Designing a minibinder against the enamine deaminase RidA

The starting design is a four-helix minibinder of 75 residues, and its target is the enamine deaminase RidA from an unclassified Arthrobacter. All structures and binding effects here are computed, and however believable, none has been measured.

Target sequence: MKRKLEAATVGPFSAGIISDGICYLSAQGGLDPMTGDVVPGGIRAETRQAMENIAAILASGGMTLDDVLTVTCYLTDISEWPAMNEEYASHFGADQILPARTAVAVAALPLNLRIEIAATARAPR

Starting design: SKEEEKKAREAAFKKFKKEAAKFKKDASDENLKKLVGAVKEFAKVNGGNTAFLYLLLQKGLTKEQHQKFLDAMEQ

The binder lays its third helix along a target helix rich in small side chains. Binder Ala51 meets target Ala56 and Ile57, Tyr54 covers target Ala59 and Ser60, and Leu55 rests on target Ala55, Ala56 and Ala59. Binder Gln58 touches target Ala59 and hydrogen-bonds to the backbone of target Met63, while Leu70, on helix 4, reaches target Ser60.

A second patch surrounds the target loop residues Pro33 and Met34. Binder Phe52 contacts both, and Phe42 contacts the methionine. Binder Asn46 and Arg9 hydrogen-bond to the backbones of target Pro33 and Met34, respectively. Each trial makes one or more swaps in the binder and is compared with the running best, initially this design.

Trial 1. What does A51D/Y54I/L55I, all on helix 3, do? Prediction: the variant is expected to be a much weaker binder. The original residues cover the target helix from Ala55 to Ser60, but the variant has no reliable placement. A charge against a nonpolar surface could be responsible, as could two β-branched side chains that fit differently.

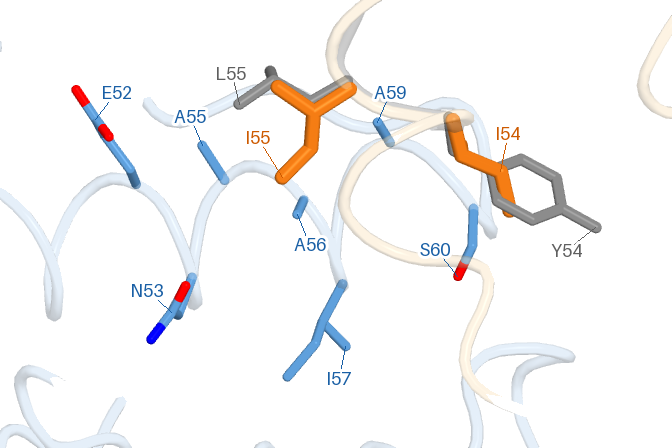
L55I and Y54I, overlaid on the earlier pose near target Ala55, Ala56, Ala59 and Ser60, with old side chains gray, new ones orange and target residues blue. In every panel, a dashed line is a polar contact in that particular model; some don't hold up in repeat predictions, and the text doesn't count them.

Trial 2. How does L56I, also on helix 3, fare? Prediction: the modelled interface improves, and this becomes the running best. Neither side chain keeps a lasting contact with the target, so the contacts do not explain the gain.

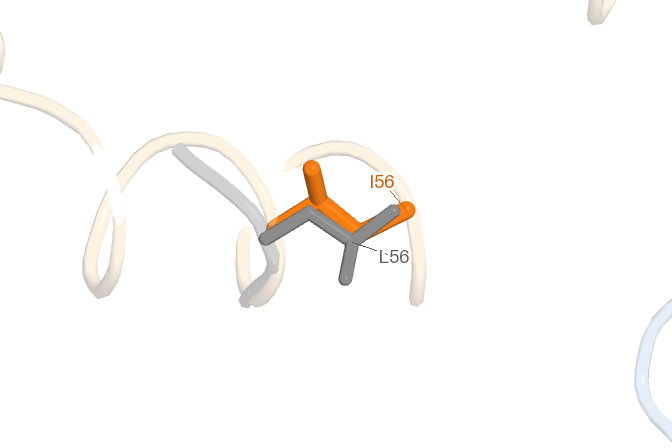
L56I, with no target residue near enough to draw.

Trial 3. What follows from F13L/F42M/N49Y, in helix 1, helix 2 and the loop before helix 3? Prediction: the swaps are very harmful. Binder Phe13 and Phe42 both lie against target Met34, whereas leucine only grazes it and methionine loses steady contact. Tyr49 settles on target Pro33 and Met34, but binder Phe52 shifts off Met34 toward target Glu52 and Asn53. Dismantling the aromatic cluster around the methionine plausibly costs more than the tyrosine adds.

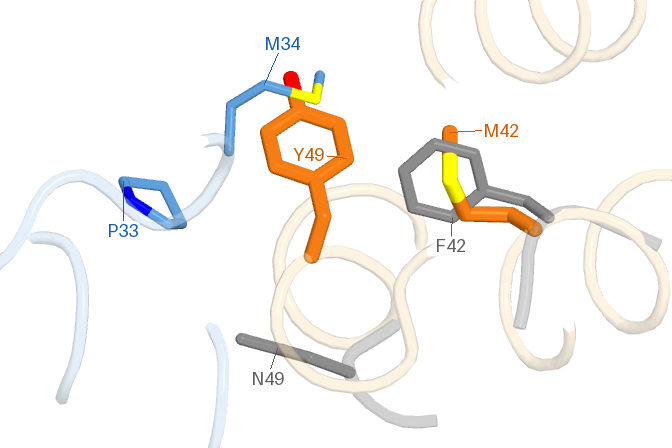
N49Y and F42M beside target Pro33 and Met34, with the old binder overlaid on the new pose.

Trial 4. What about K15E/A20G/H66F, on helices 1 and 4? Prediction: the set is predicted to stabilize the complex and is carried forward. Binder positions 15 and 20 have no steady target contact before or after. Phe66 sits against target Ala59, which histidine only brushes, although binder Leu70 loses its hold on target Ser60. The added nonpolar contact may help, but its share cannot be separated.

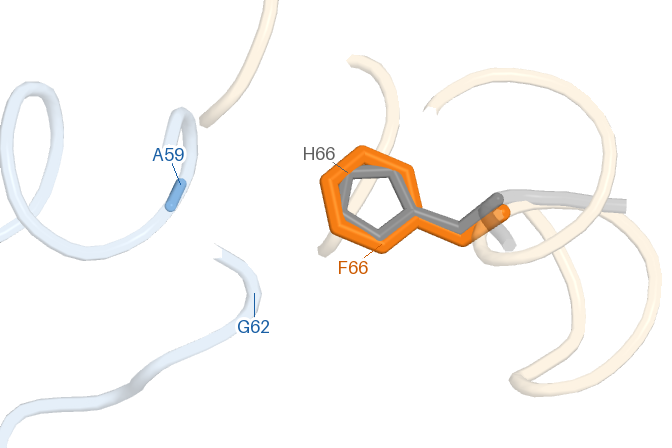
H66F with target Ala59 and Gly62.

Trial 5. What happens with L55Y alone? Prediction: the modelled interface deteriorates sharply. Tyrosine keeps leucine's contacts with target Ala55 and Ala56 and adds target Glu52. Touching more is not necessarily fitting better: the rigid ring and its hydroxyl may suit this shallow alanine surface poorly.

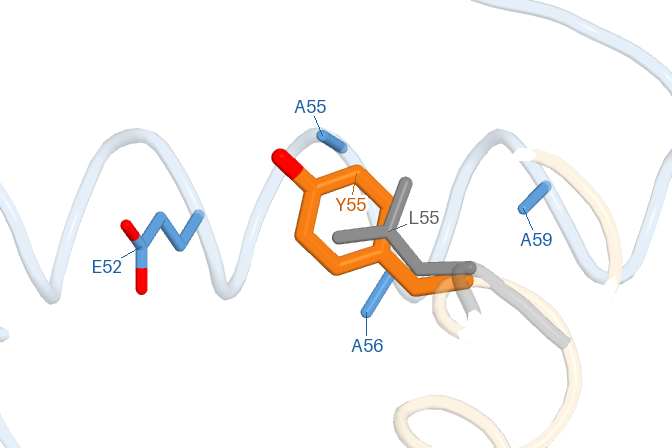
L55Y with target Glu52, Ala55, Ala56 and Ala59.

Trial 6. How does the loop swap N49I compare? Prediction: it is predicted to destabilize the complex severely. Asparagine only skims target Ala8 and Pro33, while isoleucine rests on the proline. However, binder Asn46 loses its hydrogen bond to the backbone of that proline, suggesting that a branched, nonpolar residue disturbs the binder loop.

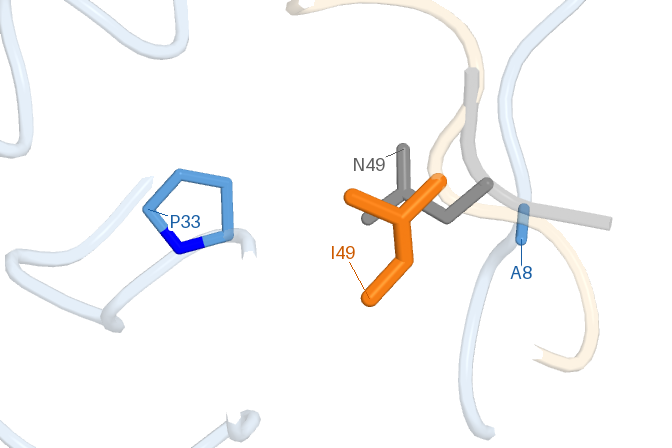
N49I with target Ala8 and Pro33.

Trial 7. What comes of G48M/A51I/Q58L, in that loop and helix 3? Prediction: a far weaker binder is expected. No trustworthy pose emerges. Binder Gly48 and Ala51, close to target Ala8 and Ala56 respectively, may have no room to grow, and leucine cannot make Gln58's hydrogen bond to target Met63.

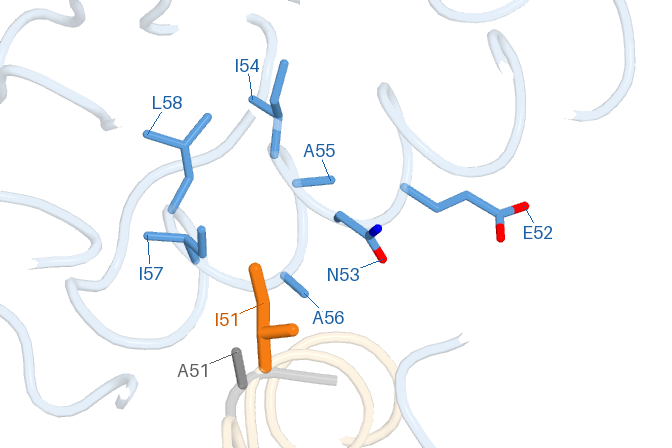
A51I overlaid on the earlier pose, beside the target stretch from Glu52 to Leu58.

Trial 8. Where does F52I/L55F/Q58E, along helix 3, lead? Prediction: the combination greatly destabilizes the complex. The model cannot settle on a pose, so the new contacts are unknown. The swaps remove the ring over target Pro33 and Met34, put one against target Ala55 and Ala56, and replace an amide with a carboxylate, which cannot donate a hydrogen bond to the target backbone.

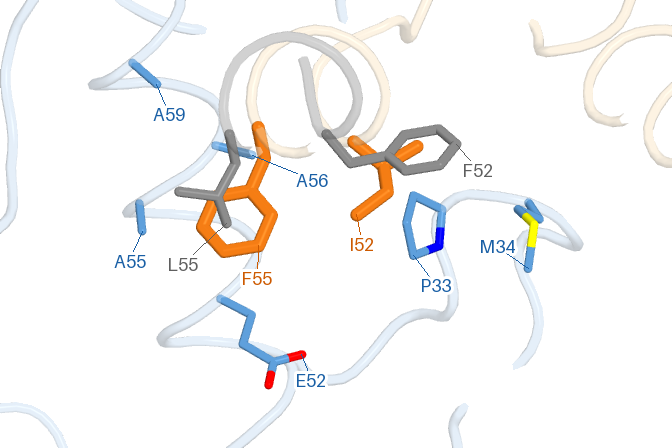
L55F and F52I with target Pro33, Met34, Glu52, Ala55, Ala56 and Ala59.

Trial 9. What is the effect of R9A/A51G/L70G, across three helices? Prediction: it is strongly harmful. The variant's position on the target is uncertain. Alanine cannot make Arg9's hydrogen bond to target Met34, and Gly51 lacks the methyl group that meets target Ala56 and Ile57. Leu70 has only light contacts to lose, but the glycines may also loosen their helices.

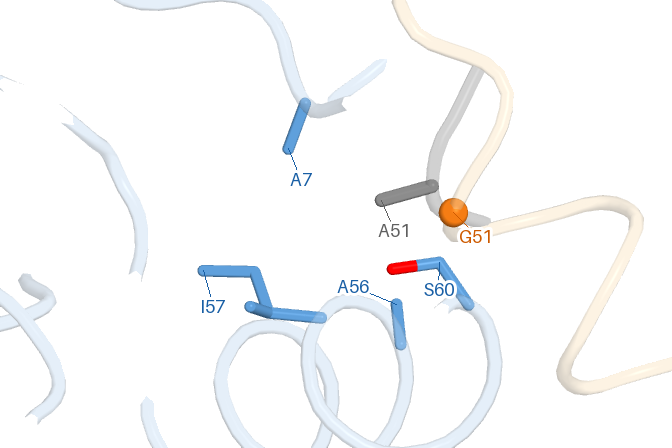
A51G with target Ala7, Ala56, Ile57 and Ser60.

Trial 10. How does Q58F do by itself? Prediction: this is expected to be a much weaker binder. Glutamine both touches target Ala59 and bonds to the backbone of target Met63; with phenylalanine, no dependable pose is found. This single swap suggests that the position needs a slender side chain with a polar tip.

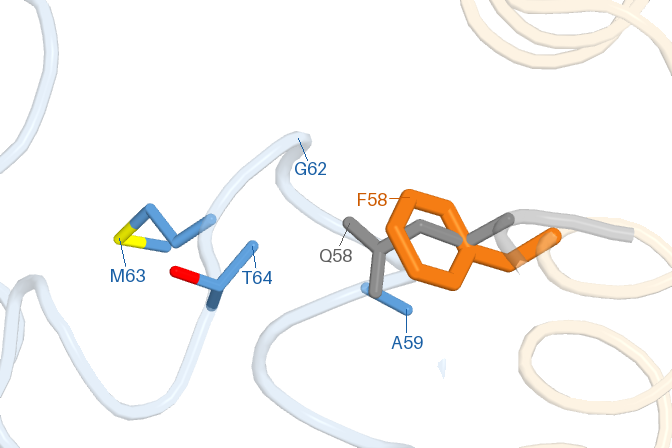
Q58F with target Ala59, Gly62, Met63 and Thr64.

Trial 11. What does Y54F/L55Q/Q58L bring to helix 3? Prediction: the modelled interface deteriorates drastically. The binder has no convincing placement. Binder position 55, facing the target's alanines, turns polar, while position 58 loses its bonding amide and position 54, over target Ala59 and Ser60, loses its hydroxyl. Any of these could contribute.

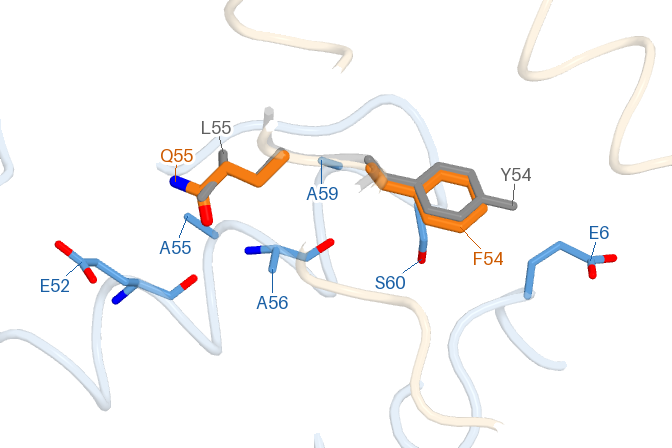
L55Q and Y54F with target residues including Ala55, Ala56, Ala59 and Ser60.

Trial 12. What happens with A43G/N46A/L70F, in helix 2, the next loop and helix 4? Prediction: the swaps are helpful and join the running best. Phe70 lies against target Gly61 and Gly62, where leucine makes only glancing contact nearby; glycines expose backbone that a flat ring can cover. Ala46 gives up the hydrogen bond to target Pro33, but binder Asn49 now makes one. Position 43 has no steady target contact. The gain comes despite binder Ala51 leaving target Ile57 and Phe66 leaving target Ala59, and no swap can be credited alone.

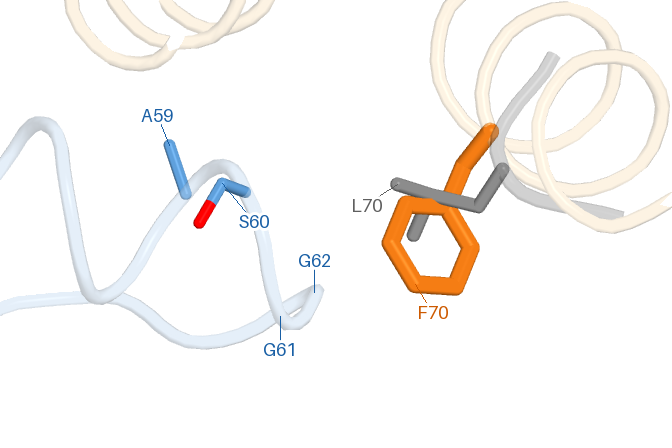
L70F with target Ala59, Ser60, Gly61 and Gly62.

Trial 13. How does K7R/L55Y/F70L, on helices 1, 3 and 4, turn out? Prediction: the complex is greatly destabilized. Binder position 7 has no steady contact either way, and Tyr55 touches target Glu52, Ala55 and Ala56, just as leucine now does. Leu70 gives up the close fit on the target's glycines. That loss may add to the poor tyrosine fit suggested by trial 5.

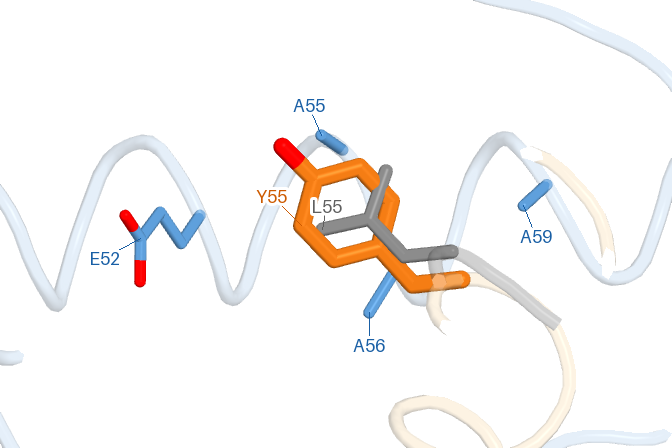
L55Y with target Glu52, Ala55, Ala56 and Ala59.

Trial 14. What does F52I do alone? Prediction: a weaker binder is expected. Isoleucine keeps target Pro33 but loses Met34, and binder Asn49's hydrogen bond disappears, though Ala51 regains target Ile57. The broader ring seems necessary to span both target loop residues.

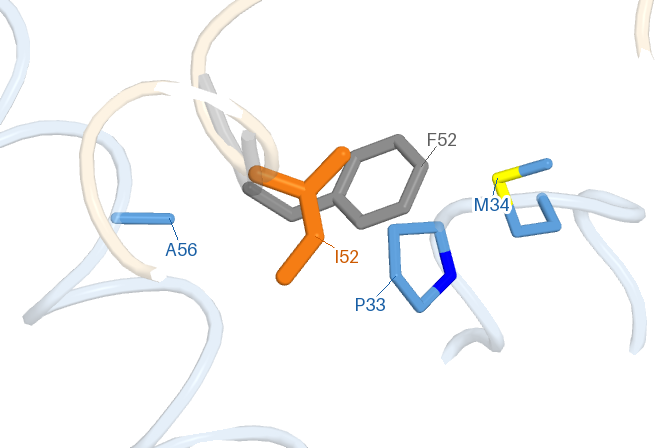
F52I with target Pro33, Met34 and Ala56.

Trial 15. And Y54L on its own? Prediction: it is highly harmful. Leucine still touches target Ala59 and Ser60, and binder Phe70 gains contact with that serine, so the contacts offer no clear explanation. Tyrosine's flat ring or its hydroxyl may supply something leucine lacks.

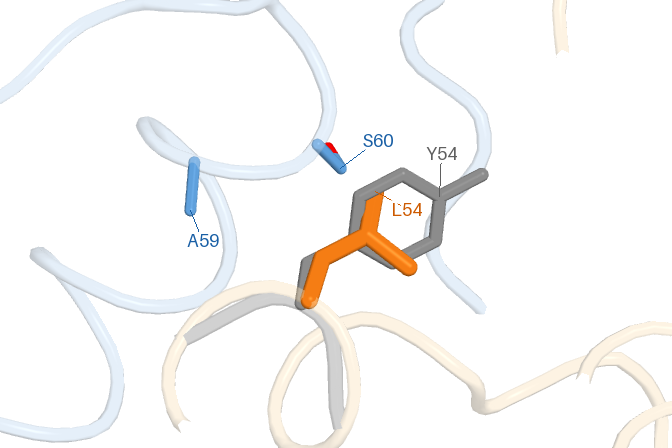
Y54L with target Ala59 and Ser60.

Trial 16. What results from F13V/Y54F/F70Y, on helices 1, 3 and 4? Prediction: the modelled interface becomes much worse. All three positions keep their target partners, and Tyr70 adds a hydrogen bond to the backbone of target Gly61. Yet binder Arg9 and Asn49 lose their bonds to target Met34 and Pro33. The smaller Val13 may support that patch less well, though no swap is isolated.

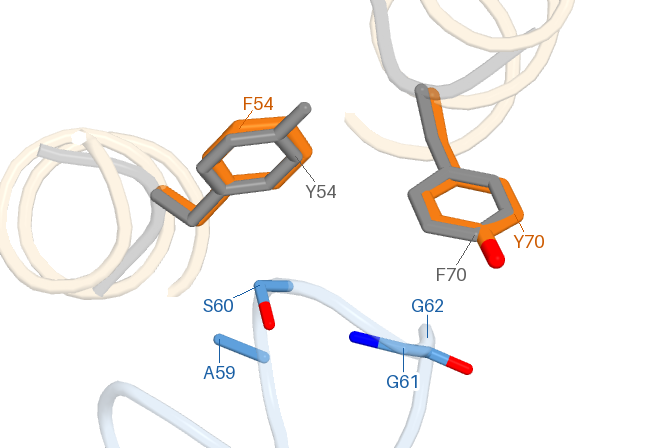
F70Y and Y54F with target Ala59, Ser60, Gly61 and Gly62.

Trial 17. How does N49H/A51L/F52M, around the start of helix 3, perform? Prediction: the variant is expected to be a far weaker binder. Leu51 reaches target Ala7 and Ile57 as well as Ala56, but His49 loses the bond to target Pro33, and Met52 only grazes target Met34 and Ala56. Binder Arg9 and Phe13 also let go of Met34. The bulkier leucine may push the binder away from a loop it now grips poorly.

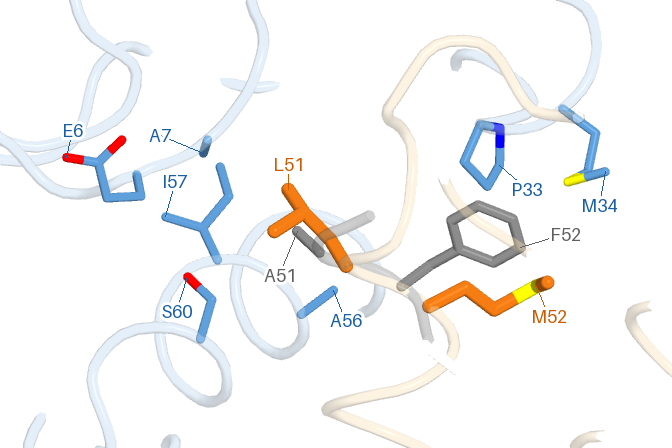
A51L and F52M with target residues including Ala7, Pro33, Met34, Ala56 and Ile57.

Trial 18. What is the result of F42I/G47W/F52L, from helix 2 to helix 3? Prediction: the swaps severely destabilize the complex. No credible pose remains. Two rings that contact target Met34 are gone, and tryptophan replaces a flexible loop glycine near target Ala8, so lost packing and crowding are both possible causes.

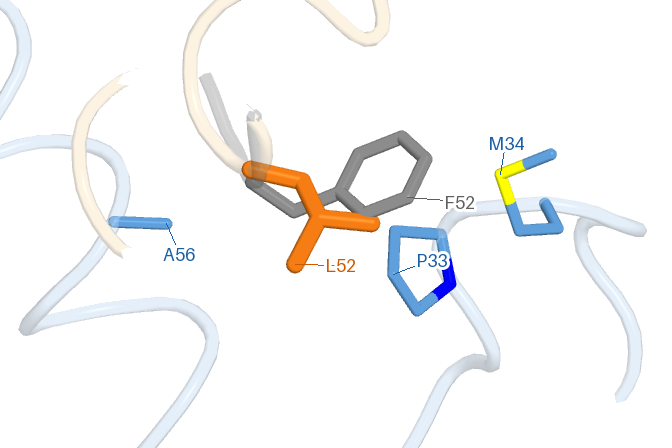
F52L with target Pro33, Met34 and Ala56.

The best design overall comes from trial 12 and carries K15E/A20G/A43G/N46A/L56I/H66F/L70F. It is predicted to be a much stronger binder than the start, with a confidently modelled interface.

Final design: SKEEEKKAREAAFKEFKKEGAKFKKDASDENLKKLVGAVKEFGKVAGGNTAFLYLILQKGLTKEQFQKFFDAMEQ

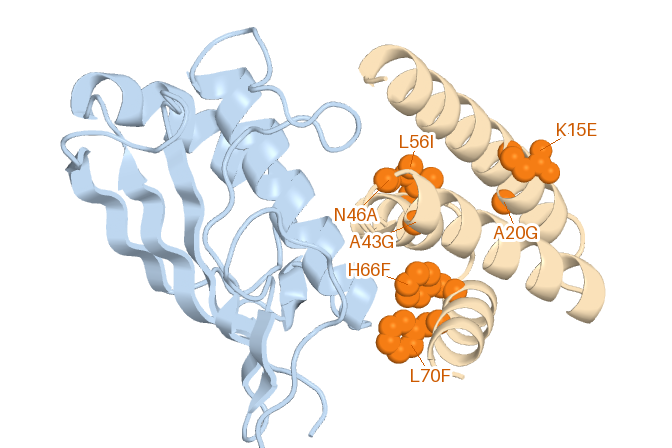
The final complex, with the target pale blue, the binder pale orange and side chains that differ from the start as orange spheres.

What does this target want? At its Pro33 and Met34 loop, the predictions favor aromatic cover from binder Phe13, Phe42 and Phe52, with backbone hydrogen bonds from Arg9 and Asn49. Along the target helix, they favor a small binder Ala51, an aromatic Tyr54 and an aliphatic Leu55. Just past that helix, they favor binder Gln58 bonding to target Met63 and Phe70 covering target Gly61 and Gly62.

Single swaps give the clearest predicted warnings: avoid isoleucine at binder positions 49 and 52, leucine at 54, tyrosine at 55 and phenylalanine at 58. The preferences at 9, 13, 42, 51 and 70 rest on combined swaps and are less certain. Above all, the predictions favor keeping both patches seated, since an extra contact seldom makes up for loosening the hold on the target loop.